The target is an ArsR family transcriptional regulator from Nitrospirota.

Target sequence: MEEHDAEFRRSILDYLVHHPGAKDTQEGVLNWWITAPCLDEGAERLAIEALDKLVAQGWVLKRDTSNQPIYSLNHAHLKEIRTFLTQDGNETRTS

The starting design is an 86-residue minibinder: PTPEERVLLANSRAVGEGFGLSAEATERIARGILAVVQASDDHPEKIYGLGAFLAAQPEVDEQIDDELFVVLAEYERLHREALANQ

The two are predicted to dock like this:
Amino acid sequence: MEEHDAEFRRSILDYLVHHPGAKDTQEGVLNWWITAPCLDEGAERLAIEALDKLVAQGWVLKRDTSNQPIYSLNHAHLKEIRTFLTQDGNETRTS
Amino acid sequence: PTPEERVLLANSRAVGEGFGLSAEATERIARGILAVVQASDDHPEKIYGLGAFLAAQPEVDEQIDDELFVVLAEYERLHREALANQ
């Protein structure tokens, strides 16, 4: 459960680093920012939770509209996000 | 516009009426959808979704504010669902 949450957060951040001007609705995040094929209902819920954690962290911005919110990269944190992505993927293994 | 573009515009107008939008707002949405379609012929970012596509097309993106974007995204979703049901 927690391992999948981290994978979803990483996928969202990786997308935004490669498309830093992009915005989307929650459905668009699930469809385009998450690279896993065919999310089931449980996985969709976890992905939404991961997105909301990034909003709470301030790395993703959430803006309301008259219908539904739009999410986008907080550019003020872009360097921190890039550092996170490289460090998280480079954990040293003991041999 | 091509026959496919005329269908797209008619569908966008039907979506606007379904949301109870004014005729003016509905026409703005239809023009927005057409602008997106006309810009998309060979654009590589379109495979990453509407948001990435617009970010790579600033002249189109500046015409599409957040309210319009949400309607365009819902339109795209509804069309994908309609095709999946056929």

The site on the target combines helix residues (Tyr15, Glu27, Asn31, Trp32), strand residues (Arg63, Ile70) and loop residues (His19, Gly21 to Thr25, Thr65 to Gln68). At the start, the binder's third helix lies against target Tyr15, His19 and Gly21, while its fourth reaches from Lys23 and Glu27 to the stretch between Arg63 and Ile70. All structures and binding outcomes here are computed, and none has been checked by experiment.

## Variant 1: I47Q

Does I47Q favor or disfavor binding? It is predicted to disfavor it. Binder Ile47, in helix 3, only grazes target Trp32, and glutamine merely brushes Tyr15 and Trp32. The amide gains no hydrogen bond, so it may offer nothing in return for the lost hydrophobic side chain.

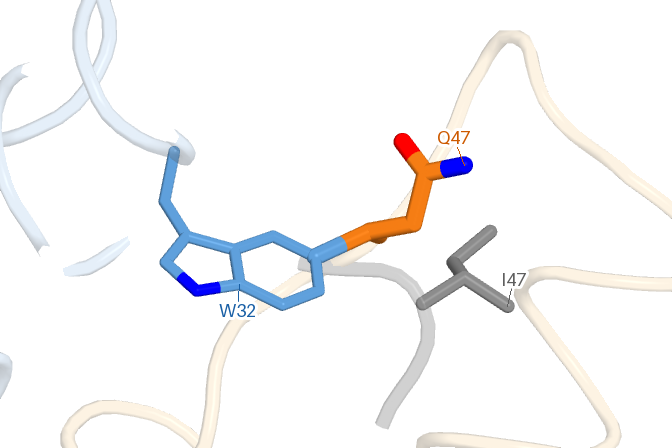
I47Q beside target Trp32, with the old side chain gray, the new one orange and target residues blue. Each close-up shows one of several predicted models, with close polar atoms joined by dashes; the description keeps to bonds found in a majority of the models.

## Variant 2: Y48F

Does binding drop with Y48F? Yes, predicted binding drops. In helix 3, binder Tyr48 rests against target His19 and makes a backbone hydrogen bond to Tyr15. Phenylalanine keeps both, so the contacts do not explain why removing the hydroxyl hurts.

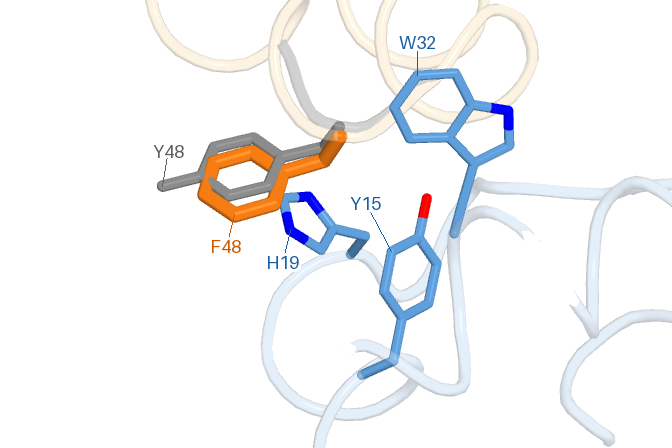
Y48F with target Tyr15, His19 and Trp32.

## Variant 3: A55G

What is the binding outcome of A55G? A predicted reduction. Binder Ala55, in helix 3, sits against target Gly21, which glycine hardly reaches. Removing the methyl group probably loosens this fit, and glycine may also destabilize the helix.

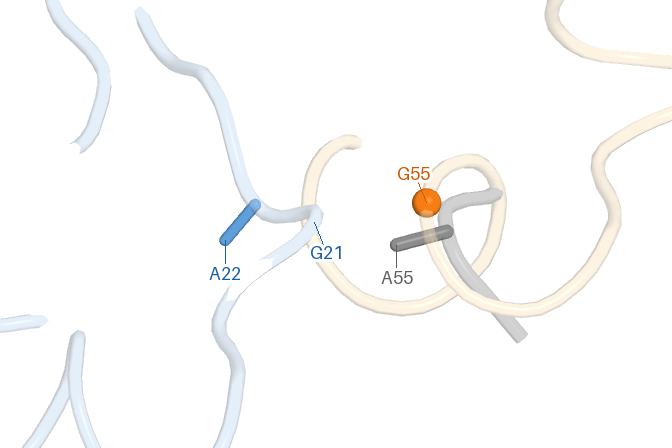
A55G with target Gly21 and Ala22.

## Variant 4: A52S

Is it true that A52S boosts affinity? No, predicted affinity goes down. Binder Ala52, in helix 3, leans on target His19. Serine instead hydrogen-bonds to target Tyr15, which loses its backbone hydrogen bond with binder Tyr48. The new bond apparently does not repay what is given up.

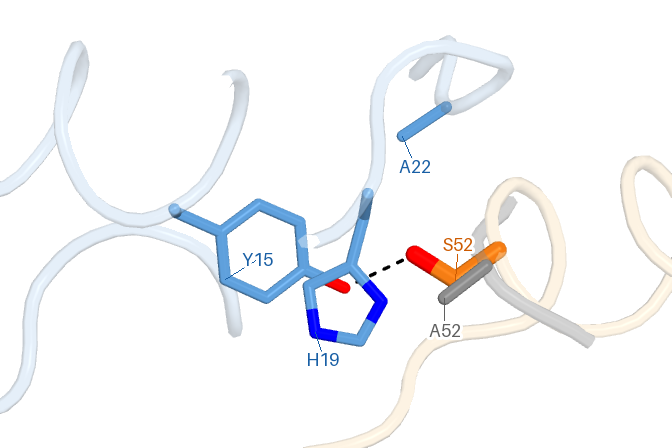
A52S with target Tyr15, His19 and Ala22.

## Variant 5: D61Q/V70L

Does D61Q/V70L raise binding? It doesn't; it lowers predicted binding sharply. Binder Asp61, in a loop, forms a salt bridge with target Lys23, while binder Val70, in helix 4, nestles among target Thr65, Gln68 and Ile70. With the charge removed and the valine enlarged, the binder cannot be placed reliably. Either mutation, or both, could be responsible.

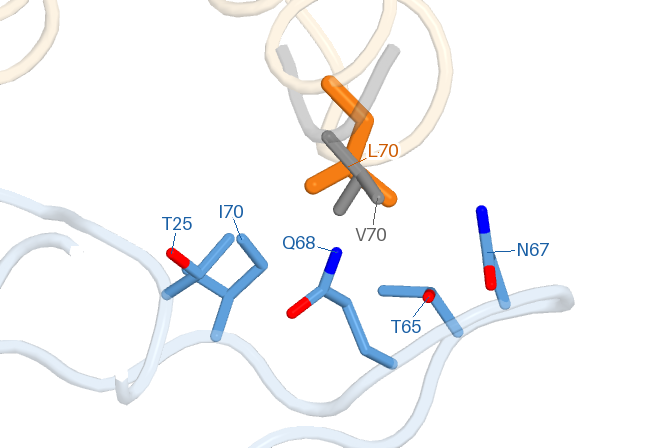
V70L with target Thr25, Thr65, Asn67, Gln68 and Ile70.

## Variant 6: E74T

Does E74T help or hinder binding? In the prediction it does neither, so it is not kept. Binder Glu74, in helix 4, skims target Gln68, and threonine skims Asn67 and Gln68.

The binder shifts, however. Its His43 and Pro44 meet target Trp32, and its Asp65 pairs with target Lys23, while its Tyr48 and Ala52 lose their hold on the target's Tyr15 and His19 patch. These gains and losses seem to cancel.

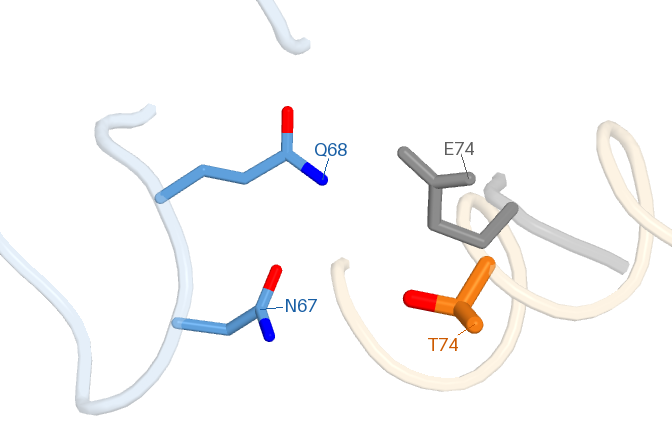
E74T with target Asn67 and Gln68.

## Variant 7: D61S

Does binding fall with D61S? Yes, it is predicted to fall. The binder loop loses its salt bridge to target Lys23, and serine finds no lasting contact. Binder Ile47 gains packing against target Trp32, and binder Arg77 a salt bridge to Glu27, but these apparently cannot replace the lost charge pair.

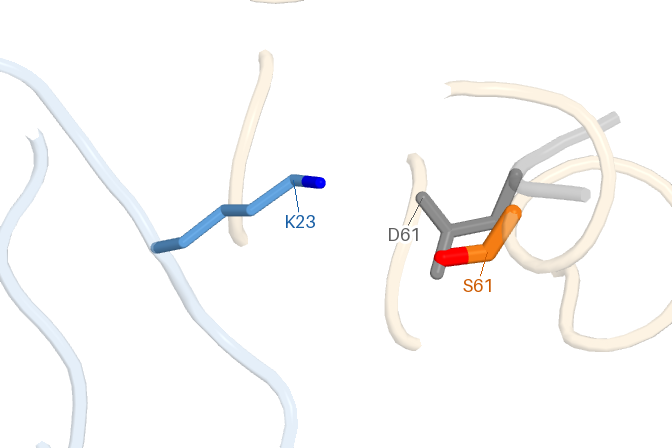
D61S with target Lys23.

## Variant 8: D61W

What does D61W do to binding? It brings a large predicted reduction. Tryptophan cannot form the salt bridge with target Lys23, and no dependable binding arrangement emerges. Every replacement tried at binder position 61 removes the charge, which suggests that the acid matters in the starting pose. Bulk may add to the penalty here.

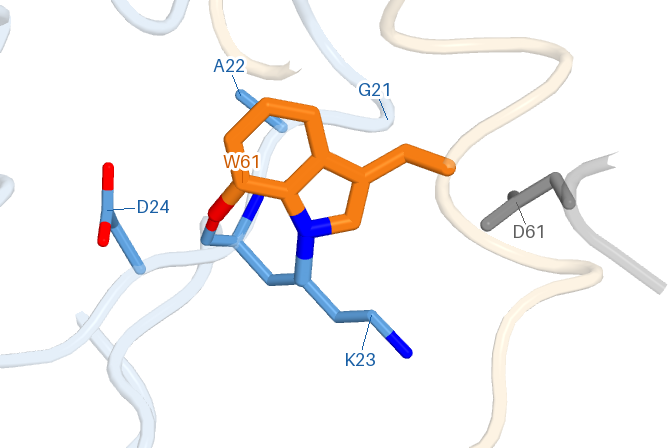
D61W with target Gly21, Ala22, Lys23 and Asp24.

## Variant 9: E76D

Would E76D boost affinity? No, predicted affinity falls steeply. Binder Glu76, in helix 4, has no stable contact with the target, yet aspartate leaves the binder's placement uncertain. Contacts do not explain this, though aspartate's weaker tendency to form helices might.

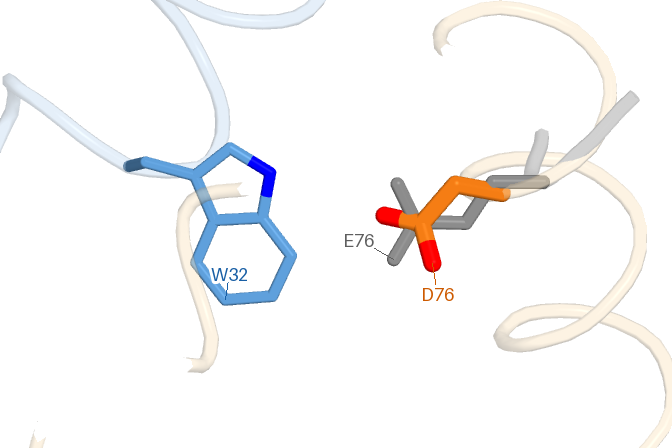
E76D with target Trp32.

## Variant 10: F19H

Does F19H raise binding? It does in the prediction, and this variant replaces the starting design as the running best. Neither phenylalanine nor histidine at binder position 19, in helix 1, holds a contact with the target, so the effect is probably indirect.

The binder settles into a different pose, where its His43 hydrogen-bonds to target Asp24 and Trp32 and lies against the Trp32 ring. Binder Tyr48 and Ala52 leave target His19, and the backbone bond from Tyr48 to target Tyr15 disappears.

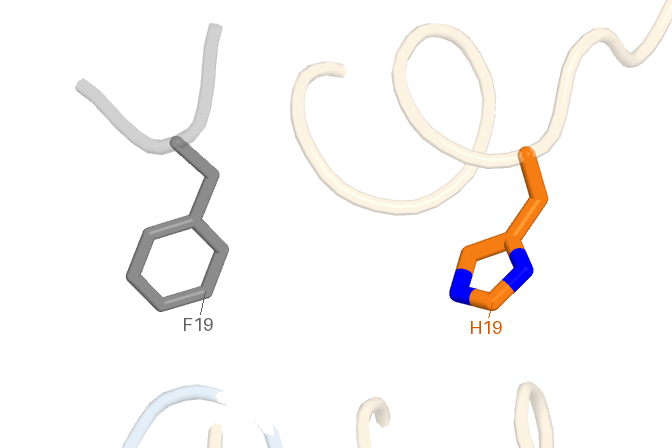
F19H, with the old binder laid onto the new pose and no target residue near enough to draw.

## Variant 11: I47Q

With F19H in place, does I47Q favor or disfavor binding? It strongly disfavors predicted binding. Binder Ile47 now rests on target Ala22, whereas glutamine lies against Trp32. The pose moves again: binder Val36 meets target Trp32, binder Tyr48 returns to target Tyr15 and His19, and binder His43 loses Asp24 and Trp32. The mutation seems to undo the arrangement that came with F19H.

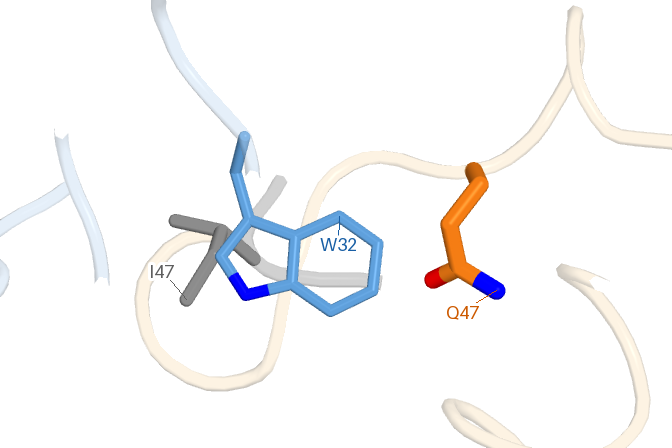
I47Q with target Trp32, the old binder laid onto the new pose.

## Variant 12: H43V

Does binding drop with H43V? Yes, modelled binding drops. Valine at this helix 3 position still touches target Trp32, but cannot make histidine's hydrogen bonds to Asp24 and Trp32. Binder Pro44 gains contact with target His19, and binder Arg80 trades its salt bridge with target Glu27 for packing against Trp32. Nonpolar contact alone appears a poor substitute at position 43.

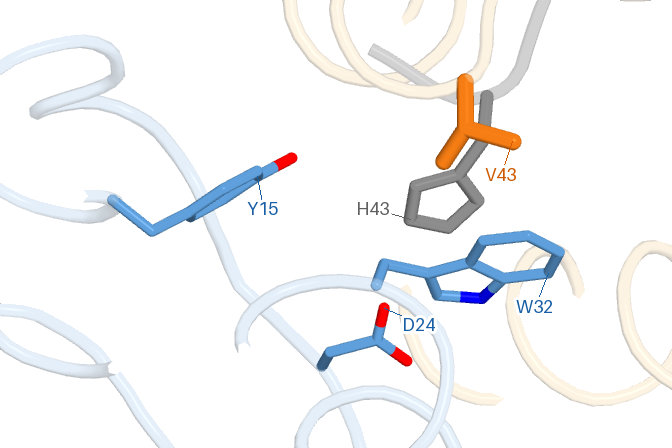
H43V with target Tyr15, Asp24 and Trp32.

## Variant 13: E67H

What is the binding outcome of E67H? No meaningful shift is predicted, and the running best stands. Binder Glu67, in helix 4, lies against target Thr65, while histidine hydrogen-bonds to Ser66. Binder Arg80 also loses its salt bridge to target Glu27. This target loop seems to accept either polar side chain.

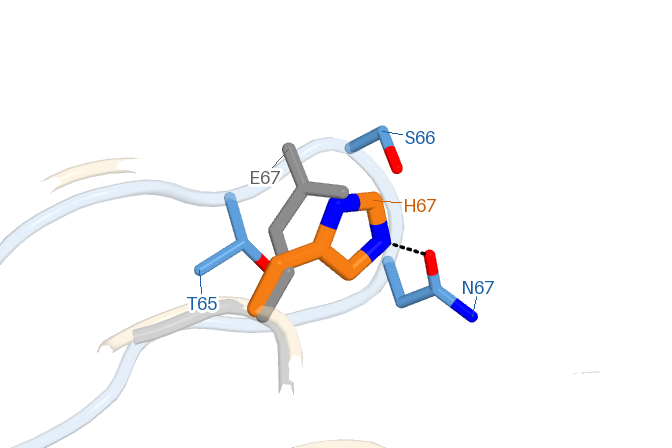
E67H with target Thr65, Ser66 and Asn67.

## Variant 14: R80A

Is it true that R80A boosts affinity? No, predicted affinity stays level, and the mutation is left behind. Alanine removes the salt bridge from binder Arg80, in helix 4, to target Glu27. Binder Pro44 gains contact with target His19, and binder His43 loses its hydrogen bond to Trp32. The salt bridge looks dispensable, as E67H also suggests.

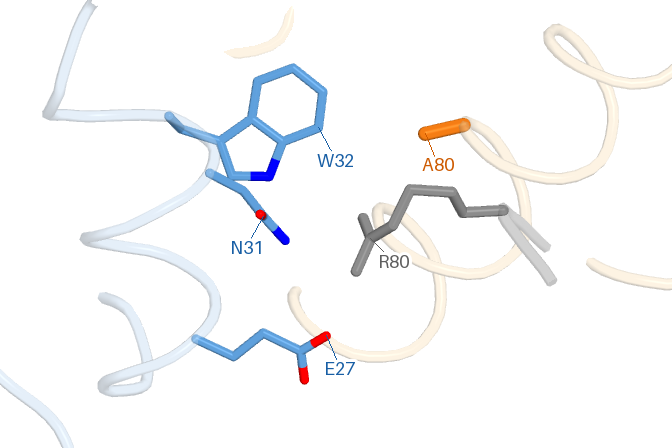
R80A with target Glu27, Asn31 and Trp32.

## Variant 15: D65E

Does D65E strengthen binding? It is predicted to, and it joins F19H in the running best. Both acids at binder position 65, in helix 4, form a salt bridge with target Lys23, so the contacts alone do not explain the gain. Glutamate's extra methylene may ease the reach to the lysine, and glutamate generally suits a helix better.

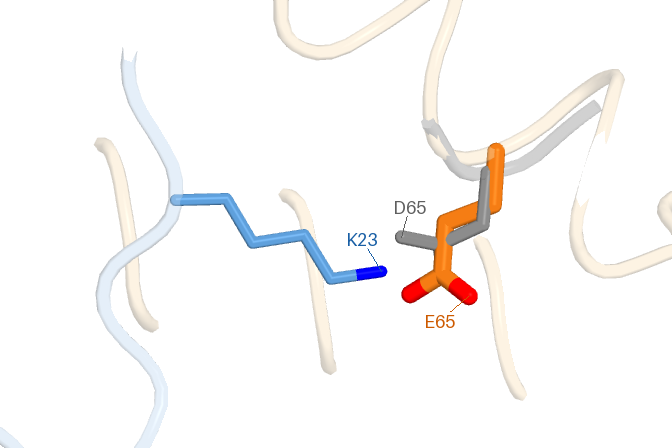
D65E with target Lys23.

## Variant 16: F69Y

Does F69Y favor or disfavor binding? It is predicted to do neither, so phenylalanine stays. Either ring at binder position 69, in helix 4, lies against target Lys23 and Ile70. The added hydroxyl finds no hydrogen-bond partner on the target, which suggests that the ring does the work.

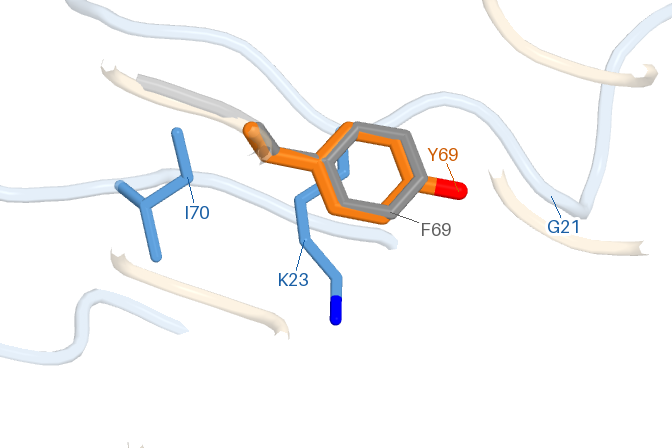
F69Y with target Gly21, Lys23 and Ile70.

## Variant 17: P44D/I47Q

Does binding drop with P44D/I47Q? No, predicted binding climbs, and both helix 3 mutations are kept. Binder Pro44 simply rests on target His19, whereas aspartate touches and hydrogen-bonds to both Tyr15 and His19. Binder position 47 exchanges packing against target Ala22 for a hydrogen bond to the Lys23 backbone. Elsewhere, binder Glu67 gains packing against target Ser66 and a bond to its backbone, while binder Phe69 leaves target Ile70.

I47Q alone lowers predicted binding in both earlier settings, so Asp44 may hold the helix where glutamine can find a partner. However, P44D is never tried alone and D65E is now present too, so neither mutation can take the credit.

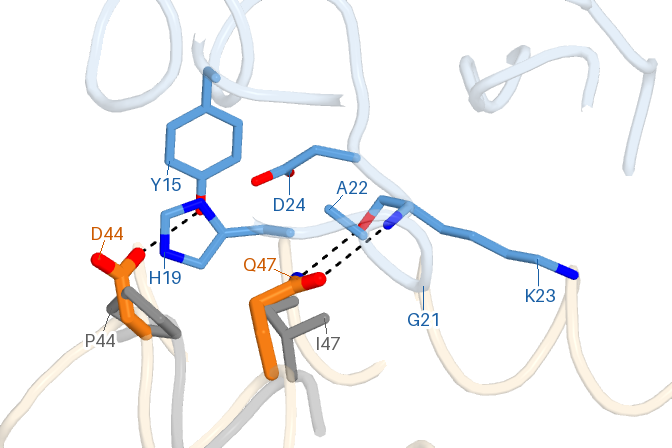
P44D/I47Q with target Tyr15, His19 and Gly21 to Asp24.

## The final design

The best design overall carries F19H/P44D/I47Q/D65E. It is predicted to bind far better than the start, and its interface is modelled with confidence.

Final sequence: PTPEERVLLANSRAVGEGHGLSAEATERIARGILAVVQASDDHDEKQYGLGAFLAAQPEVDEQIEDELFVVLAEYERLHREALANQ

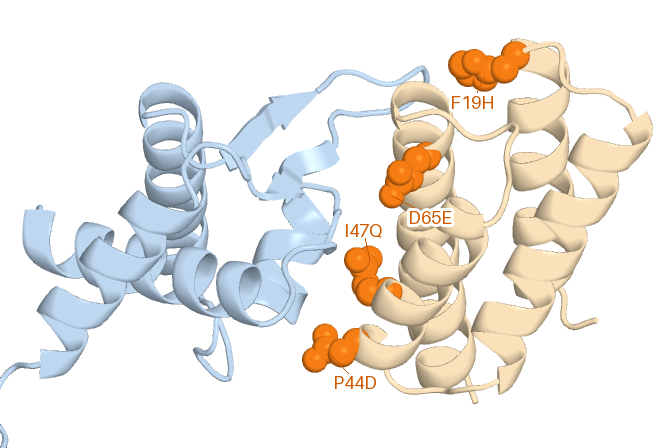
The whole final complex, with the target pale blue, the binder pale orange and side chains that differ from the start as orange spheres.

## What this target wants

On binder helix 3, the predictions favor hydrogen-bonding side chains. His43 bonds to target Asp24 and rests against Trp32, while Asp44 and Gln47, introduced together, engage target Tyr15, His19 and the Lys23 backbone. Histidine at binder position 19 seems to encourage this pose indirectly.

On helix 4, they favor acids facing the target's positive charges: binder Glu62 pairs with Arg63, Glu65 with Lys23, and Asp66 with both. An aromatic ring at binder position 69 covers target Lys23, and the compact Val70 and Ala73 meet target Thr25, with Val70 also reaching target Thr65, Asn67 and Ile70. Binder Glu67 engages target Thr65 and Ser66, and binder Arg77 and Arg80 reach target Glu27 and Asn31, although positions 67 and 80 tolerate the replacements tried.

The predictions argue against valine at binder position 43 and against introducing Gln47 on its own. In the starting pose, they also disfavor removing the acid at 61, the mutations Y48F, A52S and A55G, and shortening Glu76 to aspartate, even though that residue has no stable contact with the target.